A phenylalanine on a helix, with acidic residues nearby, marks the site where this nanobody meets its target, a putative glutaredoxin from Actinomycetes. All structures and binding effects described here come from computation, not experiment.

Target sequence: MRDQGSENTEPTGNADDGLVVYWRPMCPFCMKLRAQLRVKGLQYTAVNIWRDPEAAAFVRSVADGNETVPTVTVAGKPMVNPSLNRLVAAVGERAPHLLHRQD

Starting nanobody: QVQLVESGGGLVQAGGSLRLSCAVSGRTSSVFAMGWFRQAPGKEREFVATIFWLTGRLLYADSVKGRFTISRDTAKNMVFLQMNSLKIEDTALYYCAVGTYYVPGRVRTPEGYNYWGQGTQVTVSS

Backbone model:
């Protein structure tokens, strides 16, 4: 069974065990990261900050007041514009269950 | 390391009003959202209302819309829940909660919040 991430409002699981990618249209780094995550088979929730004022506010709160994207949370811990290697390491540490779906 | 202190619970007749308060202390600069949940005996913890700290936007459970009002005092890091037109089914232990991370889709669930108070009892009698 294979599930793709839900965009919003799904009452599922523990918030501490998910991967959320904050992105915007016309952001090349965002498109690259999202494609890399799909190739790796990592499930994530994508949030378009242009359509979610709370997401935009959250990004500003963790990115020194800027709407820097991509910004990611791994089990609730933010990373601003992370490299894929750092992101995967954080997933292994904080949300390792996401690494099992490749089977 | 956020500490939450609730107050304002009590016994009230149906149709009456109560105001709950929650004071947040400790590392308050990271507060993203503050809200209220409630739990009746034998039931799961249920979302009541939240205020997004950075924007001031409000969110309510359908069951309390029009009767409850969440508000805040940002200078004192306090949130309030004004409860009007109380019903017997509003009887529950009311918890204040703080979230320090935004998790879309989780704001209406306990999993979206990582600090909790000990709760204040609201009992509505007929």

Numbering runs sequentially along each chain, without an antibody scheme. Initially, binder Phe32 (CDR1), Tyr101 and Tyr102 (CDR3) surround that phenylalanine, target Phe58, while binder Phe52, Thr55 and Arg57 (CDR2) gather around target Glu54. Each variant mutates the template, meaning the best nanobody so far, and its mutations are discarded unless it becomes the new template.

## Variant 1

Binder Val31 has no steady contact, and Leu54 rests against target Ala57 and Ser61. What happens with threonine in place of Val31 and asparagine in place of Leu54?

Predicted binding is greatly improved, and this becomes the template. Thr31 grazes target Phe58, and Asn54 retains target Ala57. As the nanobody shifts, its Ser29 hydrogen-bonds to the target's Gly76 backbone and its Ser30 reaches target Phe58. Small polar residues may allow better seating, though neither mutation can be credited alone.

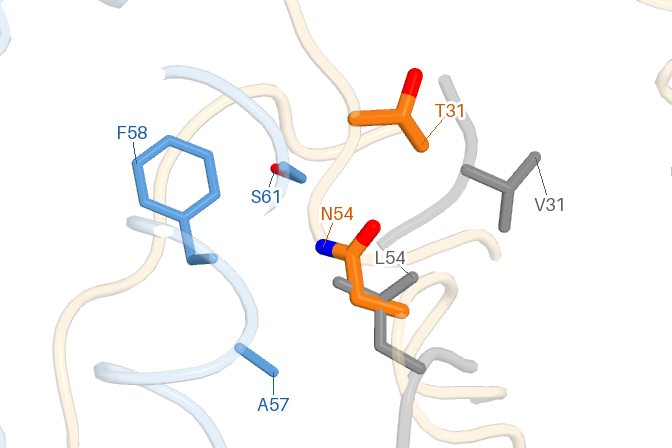
Threonine at 31 and asparagine at 54 near target Ala57, Phe58 and Ser61, with old side chains gray, new ones orange and target residues blue. Dashes in these pictures mark polar contacts in a single prediction; the text follows the consensus of the predictions, so the two can differ.

## Variant 2

Binder Phe52 touches target Glu54, and Pro104 touches target Ser6 and Val47. Tyr101 hydrogen-bonds to the target's Asp17 backbone and lies against its Val20, Phe58, Thr73 and Gly76. How do methionine in place of Phe52, phenylalanine in place of Tyr101 and serine in place of Pro104 fare?

They are predicted to be very damaging. Met52 keeps target Glu54, but Phe101 now meets target Ala15, Asp16 and Gly76, and Ser104 only brushes target Asp52. Losing the tyrosine hydroxyl and the rigid proline may unseat CDR3.

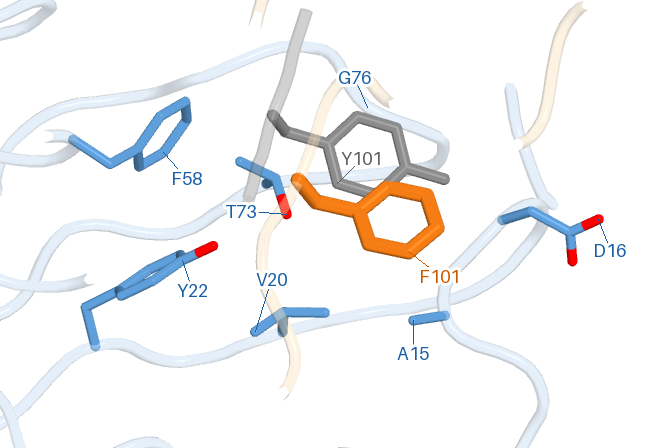
Phenylalanine at 101, with target Ala15, Asp16, Phe58 and Gly76.

## Variant 3

Binder Phe32 and Tyr101 share target Phe58, while Arg106 forms a salt bridge with target Asp17. What about leucine in place of Phe32, phenylalanine in place of Tyr101 and histidine in place of Arg106?

Predicted binding is sharply reduced, and no reliable pose emerges. Removing both polar links to target Asp17 is a plausible cause.

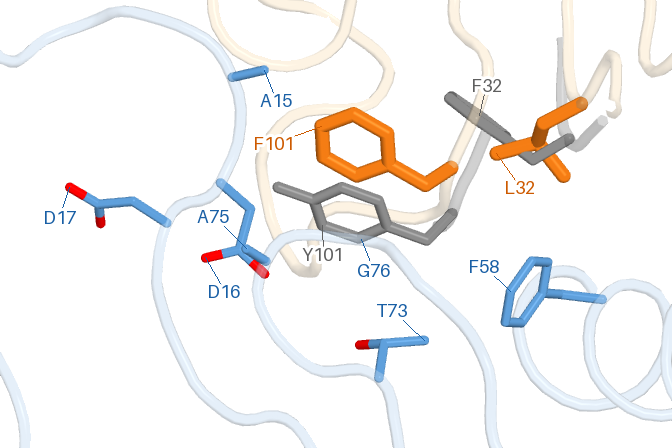
Leucine at 32 and phenylalanine at 101, with target Asp17 and Phe58.

## Variant 4

Binder Phe32, Tyr101 and Tyr102 all touch target Phe58, and Tyr102 also hydrogen-bonds to target Asp52 and Tyr22. What follows from methionine, leucine and isoleucine in their respective places?

The combination is predicted to be severely damaging. The nanobody cannot be placed with confidence, suggesting that hydrophobicity alone cannot replace the rings and their hydroxyls.

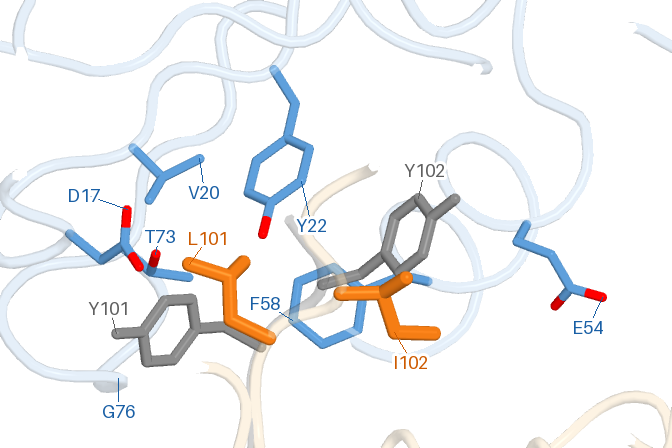
Leucine at 101 and isoleucine at 102, overlaid on the template's pose, with target Tyr22 and Phe58.

## Variant 5

Binder Ser30 touches target Phe58, Arg106 pairs with target Asp17, and Glu111 skims that aspartate. What is the effect of asparagine in place of Ser30, serine in place of Arg106 and leucine in place of Glu111?

Predicted binding is much reduced. Asn30 hydrogen-bonds to the target's Gly76 backbone, but binder Ser29 loses its bond there, the salt bridge disappears, and Tyr101 leaves target Phe58. These losses probably outweigh the gains.

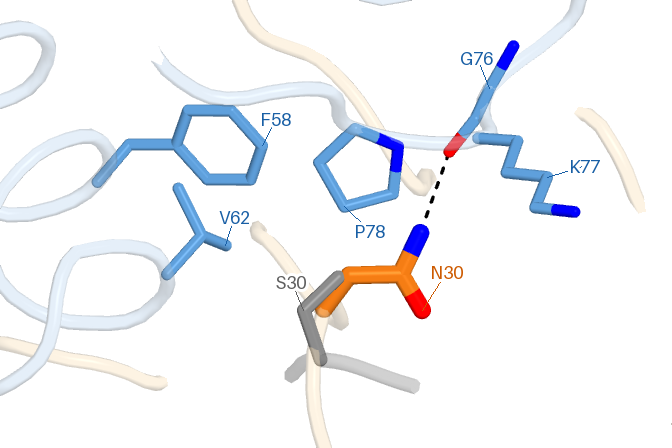
Asparagine at 30, with target Phe58, Gly76 and Pro78.

## Variant 6

Binder Ser30 sits against target Phe58, and Pro104 against target Ser6 and Val47. How do methionine in place of Ser30 and asparagine in place of Pro104 compare?

This pair is predicted to be highly damaging. With no dependable pose, crowding at 30 and a looser CDR3 remain guesses.

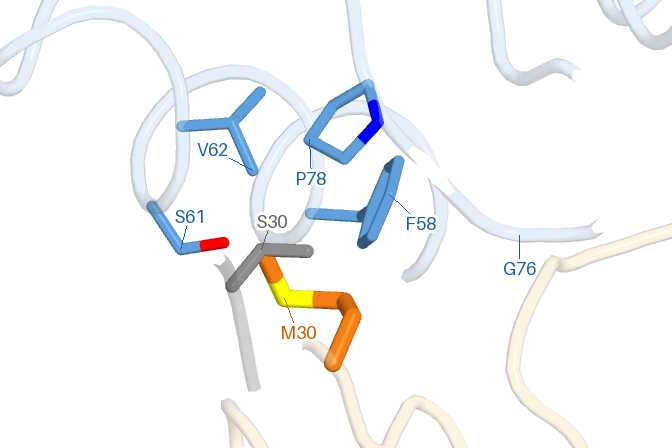
Methionine at 30, with target Phe58, Val62 and Pro78.

## Variant 7

Binder Ser29 bonds to the target's Gly76 backbone, while Gly105 and Asn114 lack steady contacts. What comes of leucine in place of Ser29 and serine in place of both Gly105 and Asn114?

The set is predicted to be advantageous and becomes the template. Leu29 lies against target Lys77, perhaps exploiting the lysine's hydrocarbon stretch. In the shifted pose, binder Val103 gains target Thr45, though Tyr101 loses target Phe58. Neither new serine makes steady contact.

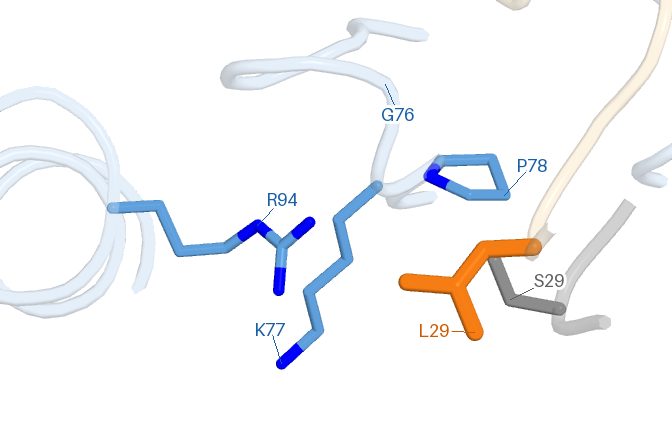
Leucine at 29, with target Gly76, Lys77 and Pro78.

## Variant 8

Neither binder Ser105 nor Ser114 holds the target steadily. What happens with arginine in place of Ser105 and glutamate in place of Ser114?

Predicted binding is improved, so both mutations enter the template. Arg105 lightly touches target Ala15, Asp16 and Thr45, while Glu114 makes no steady contact. Binder Tyr101 and Tyr102 regain target Phe58, although Ser30 and Val103 give up some contacts. The restored packing, or positive charge near an acidic loop, may explain the gain.

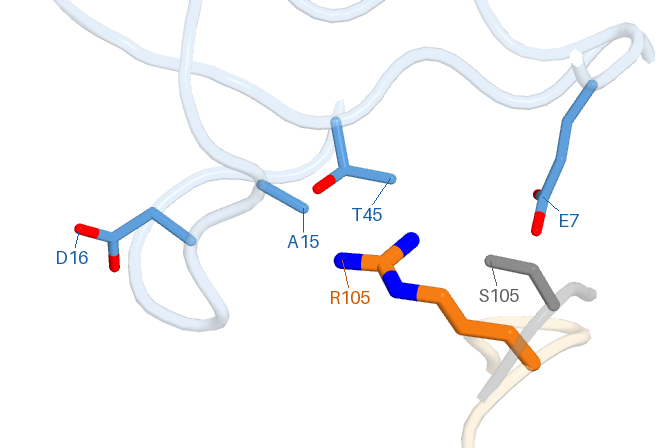
Arginine at 105, with target Ala15, Asp16 and Thr45.

## Variant 9

Binder Phe32, Tyr101 and Tyr102 enclose target Phe58. What do arginine, alanine and histidine do in their respective places?

Predicted binding is greatly reduced, with no trustworthy pose. Dismantling the aromatic cluster is the likely reason.

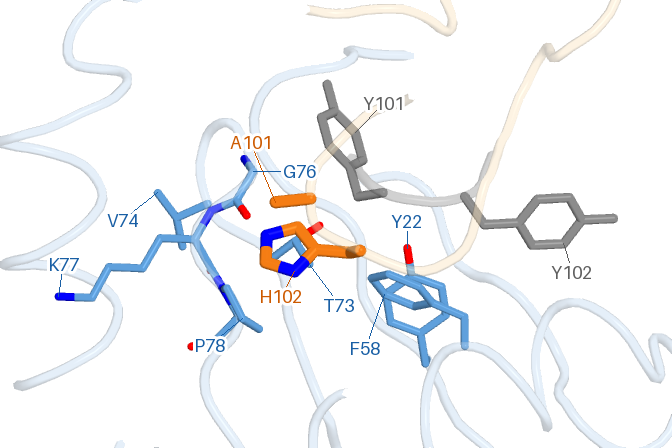
Alanine at 101 and histidine at 102, overlaid on the template's pose, with target Tyr22 and Phe58.

## Variant 10

Binder Asn54 contacts target Ala57, and Arg105 grazes target Ala15, Asp16 and Thr45. How does lysine in place of each fare?

The change is predicted to be very damaging. Lys54 merely brushes target Ala57 and Ser61, and Lys105 target Thr45. Binder Leu29 and Ser30 slip off target Lys77 and Phe58. Since 105 stays positive, side-chain shape may matter, or the added charge at 54 may fit poorly.

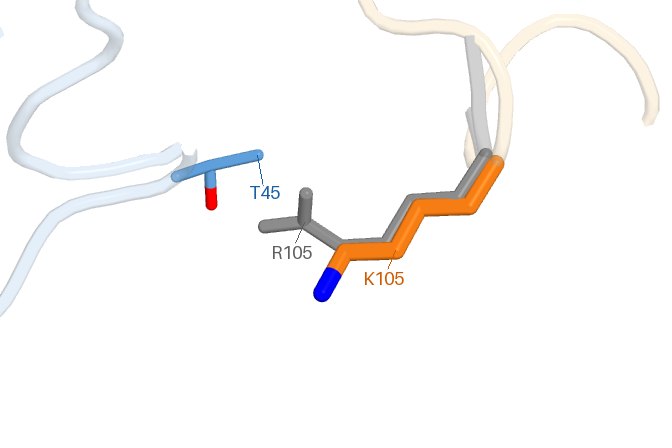
Lysine at 105 with target Thr45, the template overlaid on the new pose.

## Variant 11

Binder Leu29 touches target Lys77, Phe52 touches target Glu54, and Tyr101 spans target Asp17 and Phe58. What about serine in place of Leu29, leucine in place of Phe52 and glycine in place of Tyr101?

Predicted binding is reduced. Ser29 and Leu52 keep those partners, but Gly101 makes only faint contacts. A new hydrogen bond from binder Thr100 to the target's Gly76 backbone may partly offset the missing ring.

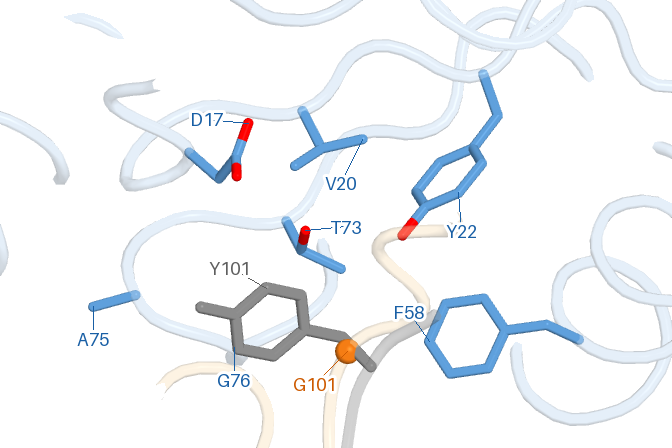
Glycine at 101, with target Asp17, Val20 and Phe58.

## Variant 12

Binder Ser30 meets target Phe58, Thr55 hydrogen-bonds to target Glu54, and Val103 rests on target Val20. What results from glycine in place of Ser30, valine in place of Thr55 and asparagine in place of Val103?

Together they are predicted to be severely damaging, and the pose is uncertain. Valine cannot supply threonine's hydrogen bond, and asparagine probably suits a hydrophobic neighbor poorly.

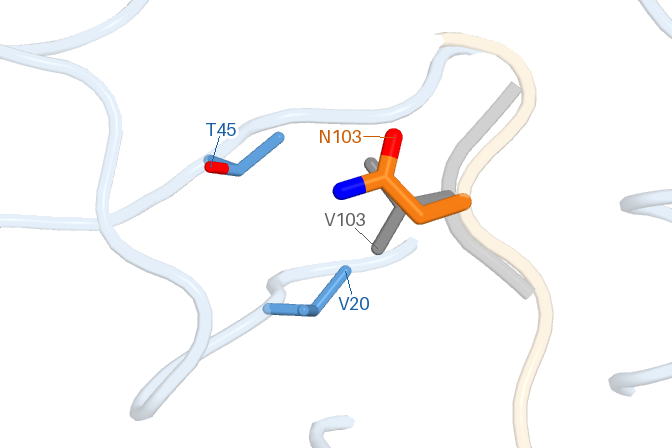
Asparagine at 103, overlaid on the template's pose, with target Val20 and Thr45.

## Variant 13

Binder Thr31 skims target Phe58 and Ser61, Arg105 skims target Ala15, Asp16 and Thr45, and Arg108 has no steady partner. How do valine in place of Thr31, glycine in place of Arg105 and tyrosine in place of Arg108 perform?

Predicted binding is sharply reduced. None of the new residues makes steady contact, and binder Leu29, Ser30 and Asn54 lose their packing as the pose moves. Lightly touching residues may therefore help position the rest.

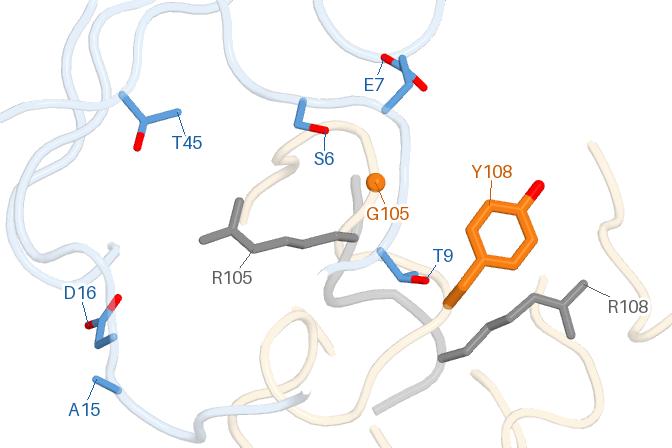
Glycine at 105 and tyrosine at 108, with target Glu7, Asp16 and Thr45.

## Variant 14

Binder Tyr102 bonds to target Asp52 and Tyr22 and covers target Glu54, Ala55 and Phe58, while Arg105 brushes target Asp16. What follows from histidine in place of Tyr102 and asparagine in place of Arg105?

The pair is predicted to be highly damaging, leaving no convincing pose. Histidine's smaller ring may fail to bridge target Asp52 and Phe58, though losing the arginine could also contribute.

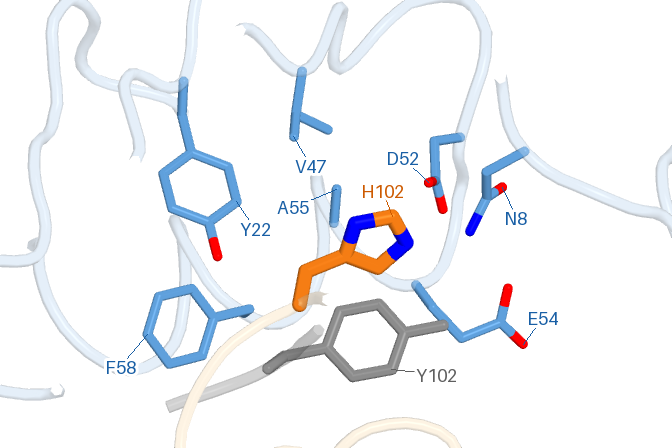
Histidine at 102, with target Tyr22, Asp52 and Phe58.

## Variant 15

Binder Tyr101 lies against target Val20 and Phe58, and Arg105 grazes target Asp16. What happens with arginine in place of Tyr101 and isoleucine in place of Arg105?

Predicted binding is much reduced, and no pose is reliable. The mutations may misplace charge, adding it at a hydrophobic patch and removing it beside an acidic loop.

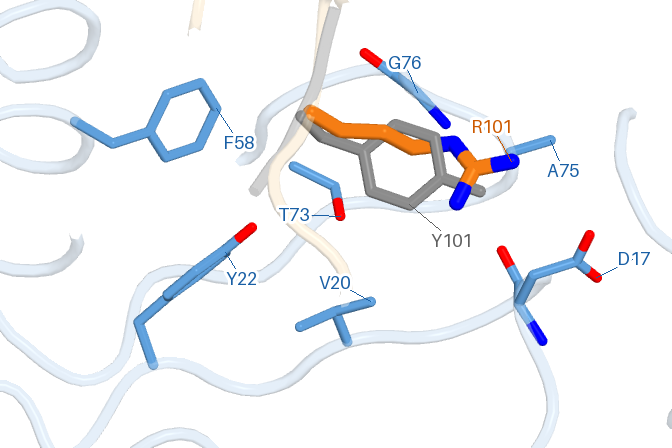
Arginine at 101, overlaid on the template's pose, with target Asp17, Val20 and Phe58.

## Variant 16

Binder Tyr102 reaches from target Asp52 to Phe58, and Val103 touches target Val20. How do arginine in place of Tyr102 and isoleucine in place of Val103 fare?

They are predicted to be very damaging, with no settled pose. Despite the nearby acids, arginine probably cannot reproduce the ring's packing, and isoleucine may add crowding.

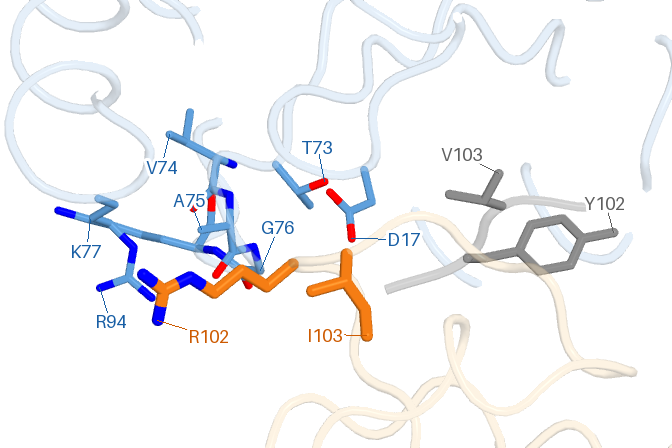
Arginine at 102 and isoleucine at 103, overlaid on the template's pose, with target Asp17, Thr73 and Gly76.

## What the target favors

Variant 8 is the best overall, with a confidently modelled interface and predicted binding greatly improved over the start. It carries the new residues Leu29, Thr31, Asn54, Arg105 and Glu114.

Final nanobody: QVQLVESGGGLVQAGGSLRLSCAVSGRTLSTFAMGWFRQAPGKEREFVATIFWNTGRLLYADSVKGRFTISRDTAKNMVFLQMNSLKIEDTALYYCAVGTYYVPRRVRTPEGYEYWGQGTQVTVSS

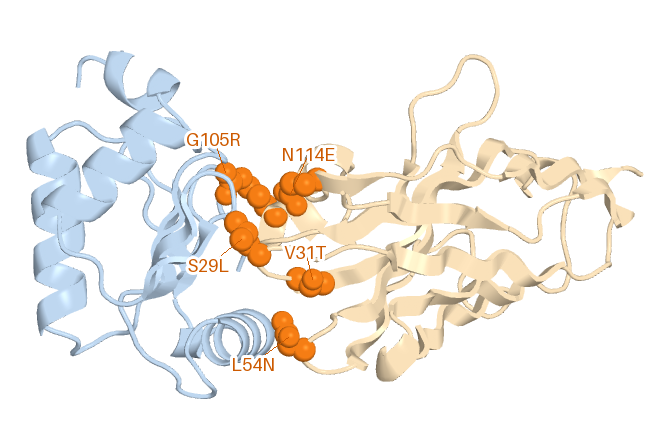
The final complex, with the target pale blue, the binder pale orange and side chains that differ from the start as orange spheres.

The predictions favor an aromatic core of binder Phe32, Tyr101 and Tyr102 around target Phe58, with the tyrosines also hydrogen-bonding to the target's Asp17 backbone and Asp52. For the target's acids, they favor hydrogen-bond donors and positive charge: binder Thr55 and Arg57 at target Glu54, Arg106 at target Asp17, and Arg105 near target Asp16. At the edges, they favor small polar residues at binder positions 30, 31 and 54, and nonpolar Leu29, Val103 and Pro104 against target Lys77, Val20 and Val47, respectively.

They disfavor replacing either tyrosine, removing the arginines at 105 and 106, or making 103 and 104 polar. Because every variant combines mutations, each preference at a single position remains an inference.